Client: The target is the Mth938 domain-containing protein from Neognathae: MSSPEIASLSWGQMKVKGCSTTYKDCKVWPGGSRTWDWRETGTNHSPGVQPADLEEVVKKGVKTLVIGRGMSEALQVPQSTVDYLKRNGIDVLVLQTEKAVAEYNALAARGVQVGGVFHSTC

The starting nanobody, numbered sequentially along its chain, is: EVQLVESGGGLVQPGGSLTLSCAASGSVSSDDVPAWYRQAPGKKRELVAGIDPEGYTVYADSVKGRFTISRDNAKNSVYLQMNSLRAEDTAVYYCAVDNDDGEETSHWGQGTLVTVSS

Co-folded model of the target and the binder:
Amino acid sequence: MSSPEIASLSWGQMKVKGCSTTYKDCKVWPGGSRTWDWRETGTNHSPGVQPADLEEVVKKGVKTLVIGRGMSEALQVPQSTVDYLKRNGIDVLVLQTEKAVAEYNALAARGVQVGGVFHSTC
Amino acid sequence: EVQLVESGGGLVQPGGSLTLSCAASGSVSSDDVPAWYRQAPGKKRELVAGIDPEGYTVYADSVKGRFTISRDNAKNSVYLQMNSLRAEDTAVYYCAVDNDDGEETSHWGQGTLVTVSS
Repeated sequence: MSSPEIASLSWGQMKVKGCSTTYKDCKVWPGGSRTWDWRETGTNHSPGVQPADLEEVVKKGVKTLVIGRGMSEALQVPQSTVDYLKRNGIDVLVLQTEKAVAEYNALAARGVQVGGVFHSTC
Repeated sequence: EVQLVESGGGLVQPGGSLTLSCAASGSVSSDDVPAWYRQAPGKKRELVAGIDPEGYTVYADSVKGRFTISRDNAKNSVYLQMNSLRAEDTAVYYCAVDNDDGEETSHWGQGTLVTVSS
């Protein structure tokens, strides 16, 4: 399964190539994508992204996971979450969401088994 | 259905200030993510500022430090305070809001013209 291209990003909107859904916040992995709903895990901007937010993508067997931490970088990514990924042997990139999408797409185009979670507002 | 009305545009000298207002009517969620956009003649519409339900903000680099977005949920209103205006800020300004109750359709106002000129 290949990692799908993120076709567009704008304020509060993301589209994944081959998917008819328009996302506000998005999880992607080799072969799929779905809405990233912070209510499922109780995530807020601070203390930020939790391992529970990433578990679904991790279980897909990704080598690299890209985290888009918001258009203004307001979403925190605590060290404990980074450490969770490292313990699972996953390379992590934490970037502003525009840069995160660009890097994710570059990795996907090279055939890397890359996943991501992206926050398209602050 | 949400209806949005922008106001506060006008002619102002470089270095001046204006406050734009966006009044929303109809069913508006406090979970929406309202934003101000602008479109200068011959240019594509661009994001100027956005604000989320928690009060976090984003600004275009060209307006950072000069413009401030704010919201008043009790009045269903969003504001853009524009200070230190430059000729390059001349545009039609639009407010937009996404309906957060499961719909993905953005709602837009009709726009208000801001002209910055000597």

Consultant: All structures and outcomes here are model predictions, and none has been checked by experiment.

Client: The first step is V33D, in the binder's CDR1. What does it do?

Consultant: It is predicted to be beneficial. Like valine, aspartate rests against target W11 and T121 and hydrogen-bonds to W11 through its backbone. Its carboxylate adds a salt bridge to target K24, the likely source of the gain, and binder E104 picks up a backbone hydrogen bond to target Q13. This variant becomes the template, the design on which further mutations are made.

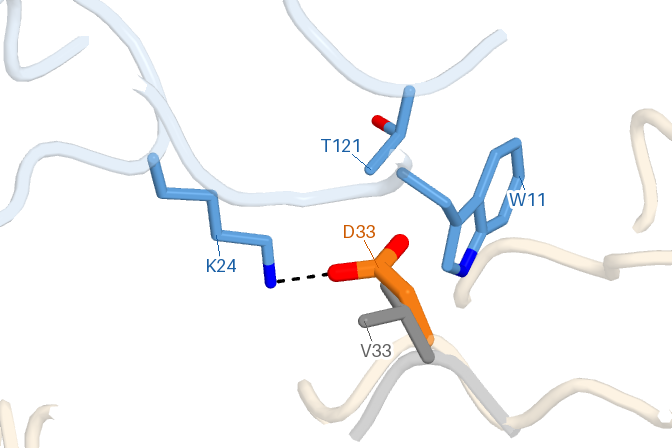
V33D beside target W11, K24 and T121, with the old side chain gray, the new one orange and target residues blue. The close-ups each come from a single predicted structure, whose polar contacts are dashed; some don't hold up in repeat predictions, and the text doesn't count them.

Client: What about D33L together with Y56T in CDR2?

Consultant: The pair is predicted to be strongly deleterious, and the template stays. No reliable binding pose emerges. Leucine cannot form the salt bridge to target K24, and threonine lacks the ring that lies against target H45, A74 and C122. Either loss could be responsible.

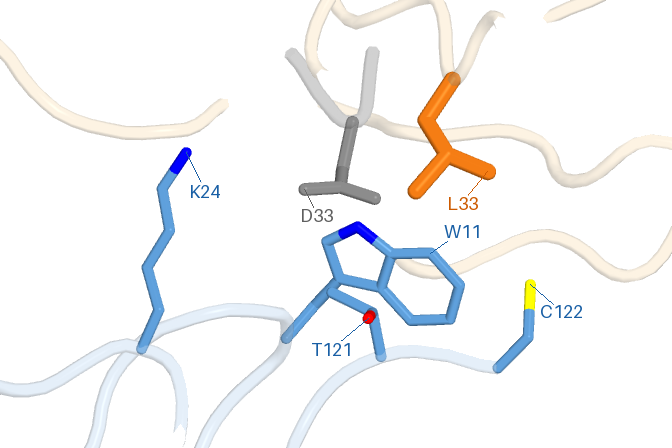
D33L with target W11, K24, T121 and C122.

Client: And P34M, in CDR1?

Consultant: That is predicted to be deleterious, so proline stays. Both residues only graze target W11, but the neighbors change: binder D31 loses its backbone hydrogen bond to target K24, and binder D33 loses its bond and packing with W11. Proline's rigidity may help shape the loop.

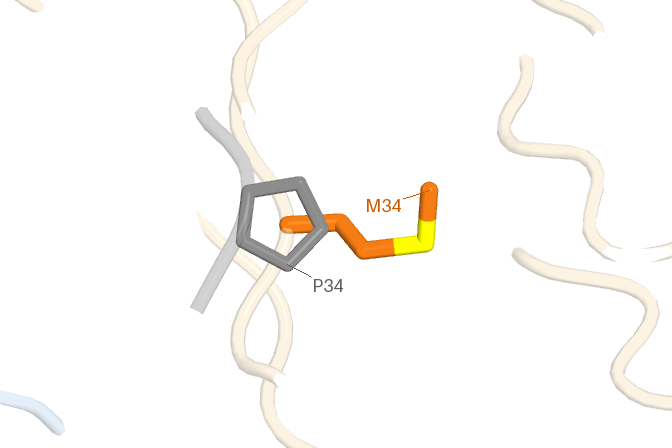
P34M, with no target residue near enough to be drawn.

Client: How does D52E in CDR2 fare?

Consultant: It is predicted to be strongly deleterious and is dropped. Aspartate hydrogen-bonds to target H45 and touches C122. The longer glutamate keeps both, adding packing on target W11 and T121 and bonds to H119, T121 and the C122 backbone. However, binder D31 and E104 lose their backbone bonds to the target, so fitting the extra length may disturb the other loops.

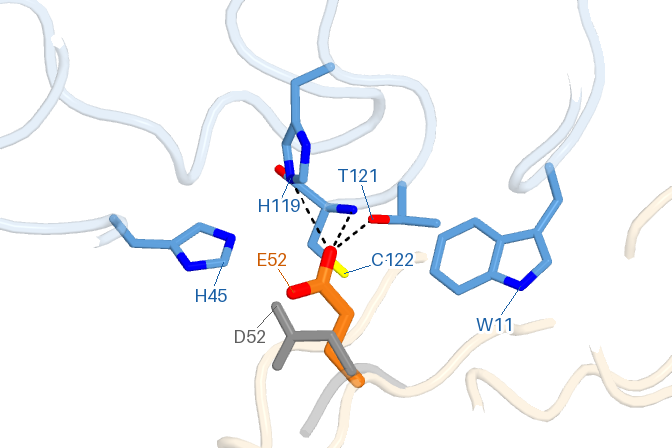
D52E among target W11, H45, H119, T121 and C122.

Client: What does E54N do in the same loop?

Consultant: This mutation is also predicted to be strongly deleterious. Glutamate, which stays, leans on target H45 and hydrogen-bonds to it, whereas the asparagine variant cannot be placed confidently. Asparagine is shorter and uncharged, and may be a poorer partner for the histidine.

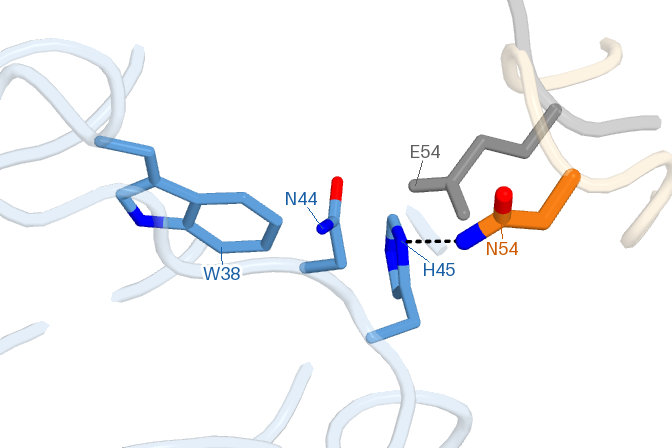
E54N near target W38, N44 and H45.

Client: And E54D, with T105A in CDR3?

Consultant: Together they are predicted to be neutral, leaving the template unchanged. Aspartate keeps the hydrogen bond to target H45 but not the packing, and binder D31 loses its bond to target K24. Binder position 105 has no steady contact either way. Set beside E54N, this suggests that charge matters more than length at 54.

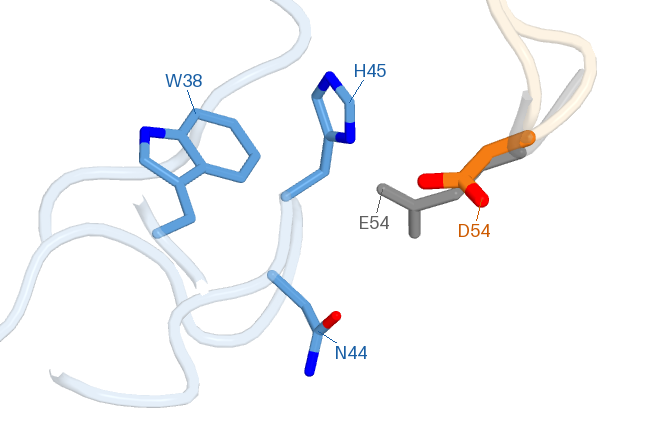
E54D near target W38, N44 and H45.

Client: The next step combines I51W and Y56S in CDR2. What happens?

Consultant: The combination is predicted to be strongly deleterious and is set aside, with no trustworthy pose. Binder I51 only brushes target W11, and a bulky tryptophan might distort the loop. Serine removes the aromatic surface that meets target H45, A74 and C122. This step cannot separate the two effects.

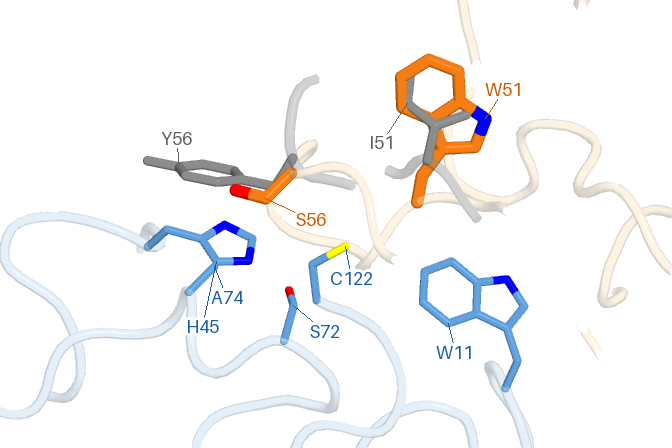
Y56S and I51W laid onto the template's pose, with target W11, H45, S72, A74 and C122.

Client: What about S106M, in CDR3?

Consultant: It is predicted to be beneficial and joins V33D in the template. Serine hardly reaches target Q13, while methionine packs against it. The longer, flexible side chain probably helps by covering the glutamine's methylene groups.

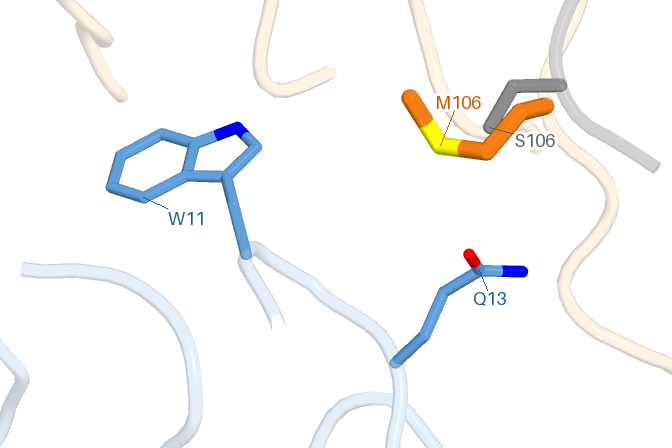
S106M with target W11 and Q13.

Client: How does D52E behave on this template?

Consultant: Here it is predicted to be deleterious, and aspartate stays. Glutamate again adds hydrogen bonds to target H119, T121 and the C122 backbone, while binder D31 again loses its bond to target K24. More contacts at one residue need not make a better interface.

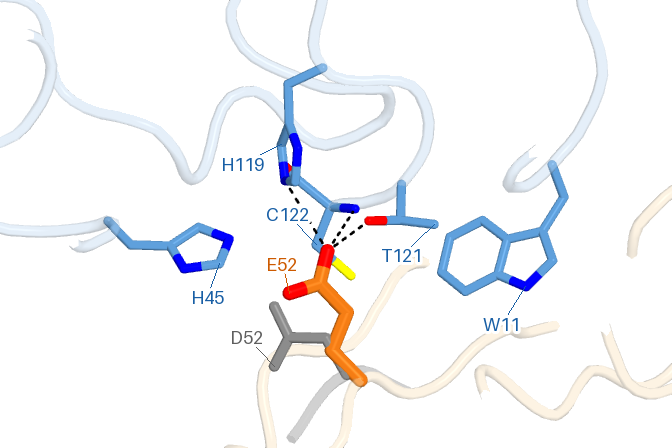
D52E with target W11, H45, H119, T121 and C122.

Client: And I51Y by itself?

Consultant: That is predicted to be strongly deleterious and is not kept. The variant has no dependable pose, which isoleucine's faint contact with target W11 does not explain. Perhaps I51 supports CDR2 from within, where an aromatic ring fits poorly. That would also agree with the I51W step.

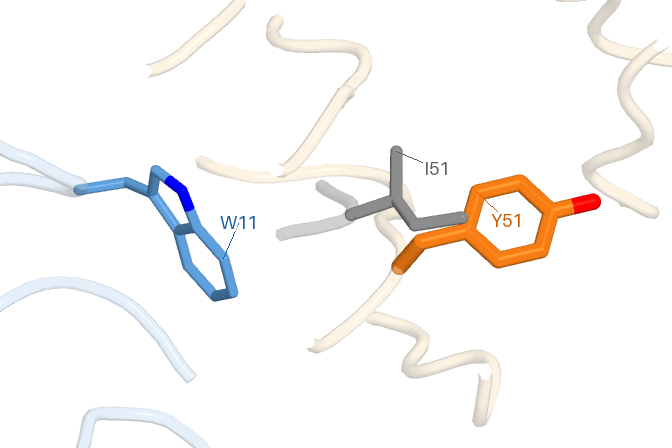
I51Y beside target W11.

Client: What comes of E54S with M106H?

Consultant: They are predicted to be strongly deleterious, so the template stands. The modelled complex is too uncertain to read. Serine removes the carboxylate facing target H45, and histidine puts a polar ring where methionine meets target Q13. E54N makes the lost acid a suspect, but either mutation could contribute.

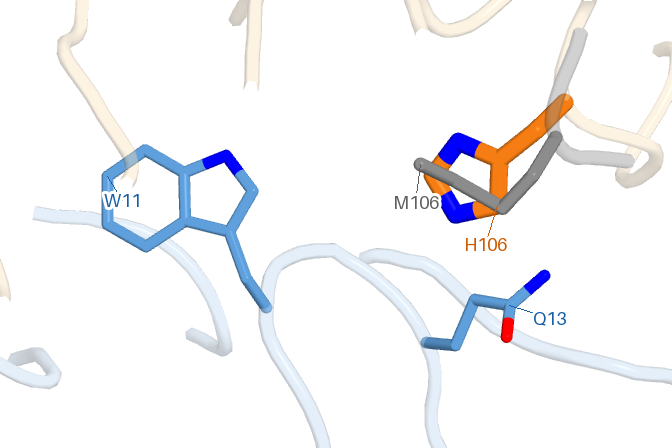
M106H with target W11 and Q13.

Client: And E54D with E104P in CDR3?

Consultant: This step is predicted to be neutral and is not carried forward. Aspartate again holds the hydrogen bond to target H45 without the packing. Proline preserves the backbone bond to target Q13 and the packing along T22, Y23 and K24, suggesting that binder position 104 does not need its charge.

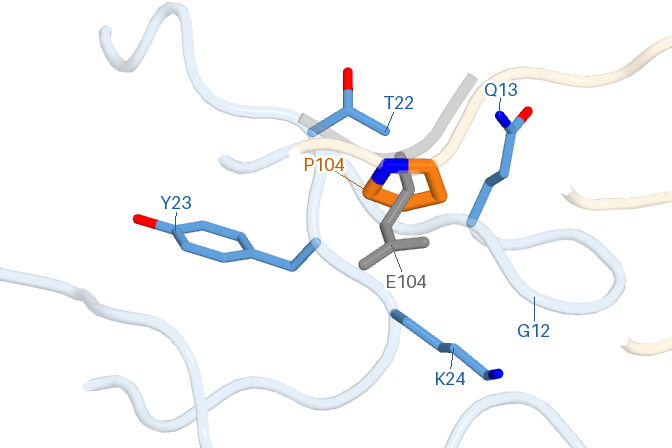
E104P with target G12, Q13, T22, Y23 and K24.

Client: What does D33E do?

Consultant: It is predicted to be deleterious, so aspartate remains. Glutamate retains the contacts with target W11 and T121 and the K24 salt bridge, and adds packing on K24 and a hydrogen bond to T121. The contacts do not explain the result, though a longer side chain may cost more to hold in place.

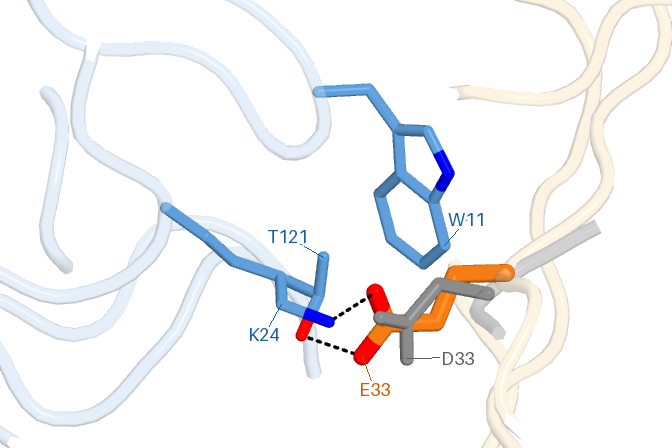
D33E with target W11, K24 and T121.

Client: How about P34M with D98G in CDR3?

Consultant: The pair is predicted to be strongly deleterious and is discarded. Methionine still only grazes target W11, and glycine gives up aspartate's slight contact with target G12 and K24. Binder D31 and D33 lose their backbone bonds to the target, and binder V58 leaves target M71. Removing a proline and introducing a glycine may loosen both loops.

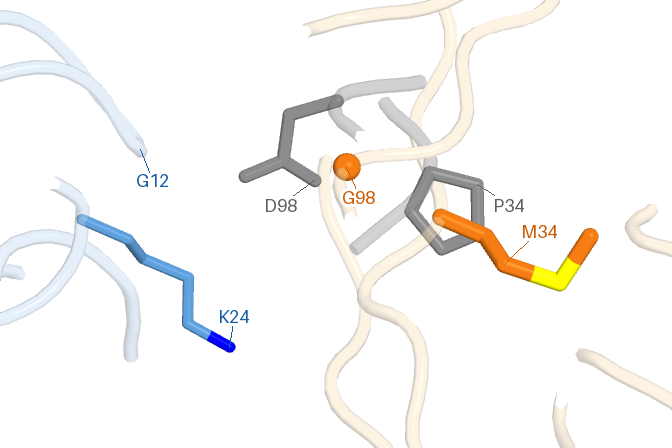
D98G and P34M with target G12 and K24.

Client: What happens with D52I?

Consultant: It is predicted to be strongly deleterious, and the template keeps its aspartate. No convincing pose is found. Isoleucine's side chain cannot hydrogen-bond to target H45, and its branched, nonpolar shape may fit badly beside target C122.

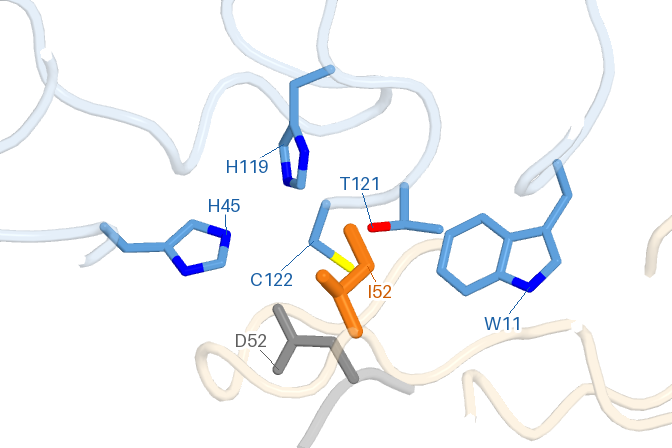
D52I laid onto the template's pose, with target W11, H45, H119, T121 and C122.

Client: And D98L with E104A?

Consultant: These are predicted to be strongly beneficial, and both enter the template. Leucine packs against target G12 and K24, which aspartate scarcely reaches. Alanine keeps the backbone bond to target Q13 and the packing along T22, Y23 and K24, and adds a backbone-to-backbone bond with T22. Plausibly leucine suits the lysine's nonpolar stem while alanine lets the backbones approach, but neither can be credited alone.

Elsewhere, binder V58 gains contact with target C122, and binder D100 settles against target K24, though near the like charge of target D25. Binder D31 and D33 lose their backbone bonds to the target and D33 leaves target T121, so those contacts appear dispensable here.

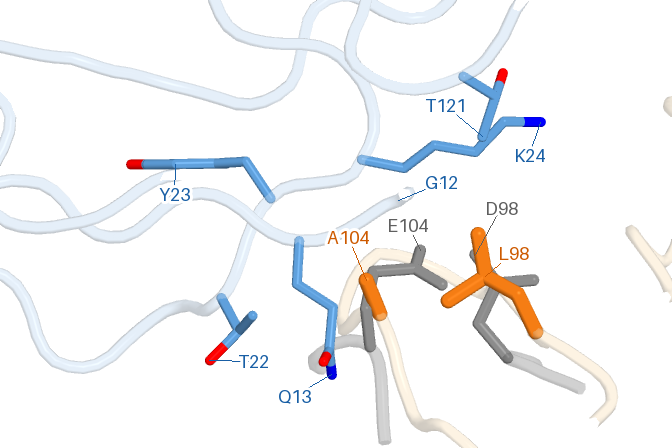
E104A and D98L with target G12, Q13, T22, Y23, K24 and T121.

Client: What do D52E and E54D do together?

Consultant: They are predicted to be strongly deleterious, and neither is kept. At 52, glutamate trades the hydrogen bond to target H45 for packing, and gains a salt bridge to K24 and bonds to T121 and the C122 backbone. At 54, aspartate still engages target H45, now through its backbone too, and touches N44. Binder D31 gains a salt bridge to target R39, but binder T57 and V58 both let go of target S72. CDR2 may have shifted at a cost the new contacts do not repay.

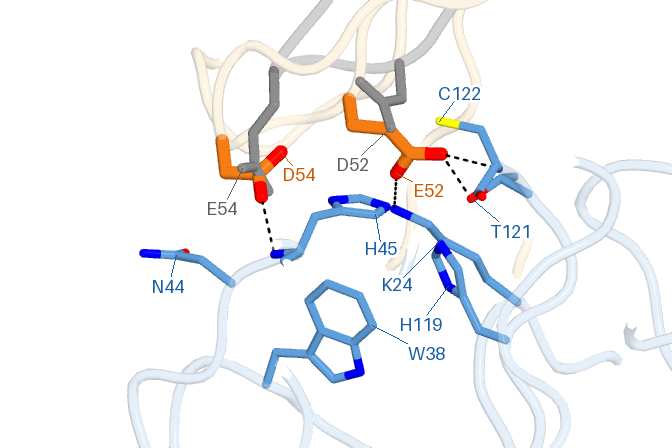
D52E and E54D with target K24, W38, N44, H45, H119, T121 and C122.

Client: Which design comes out best overall?

Consultant: The template carrying V33D, D98L, E104A and S106M, which is predicted to be far better than the start and has a confidently modelled interface. Its sequence is: EVQLVESGGGLVQPGGSLTLSCAASGSVSSDDDPAWYRQAPGKKRELVAGIDPEGYTVYADSVKGRFTISRDNAKNSVYLQMNSLRAEDTAVYYCAVLNDDGEATMHWGQGTLVTVSS

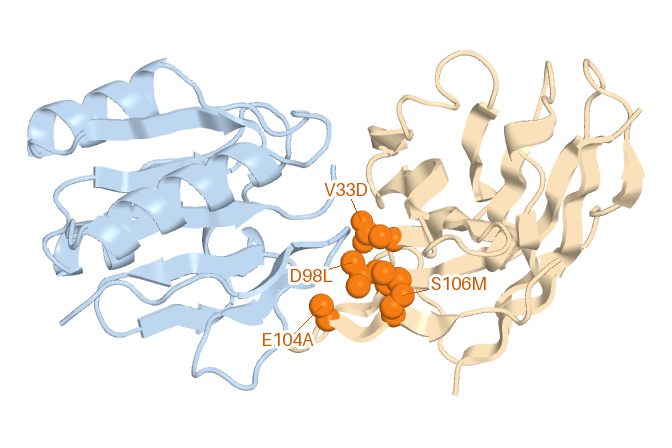
The whole final complex, with the target pale blue, the binder pale orange and side chains that differ from the start as orange spheres.

Client: What does this target want from a binder?

Consultant: The predictions favor acids of suitable length facing target K24 and H45: aspartate at binder 33 for the salt bridge, aspartate at 52, and glutamate or aspartate at 54. Around them, binder Y56 covers target H45, A74 and C122, binder L47 and V58 lie against target W11, and the backbone of binder T57 bonds to target S72. In CDR3 they favor nonpolar leucine at 98 together with small alanine at 104, along target G12, Q13 and T22 to K24. Methionine is favored over serine at 106, although its packing on target Q13 is not among the final design's main contacts.

They disfavor lengthening the acids at binder 33 or 52, removing the charge at 52 or 54, placing an aromatic ring at 51, and exchanging P34 for methionine. Small polar residues at 56 and glycine at 98 also look risky, though they appear only alongside other mutations.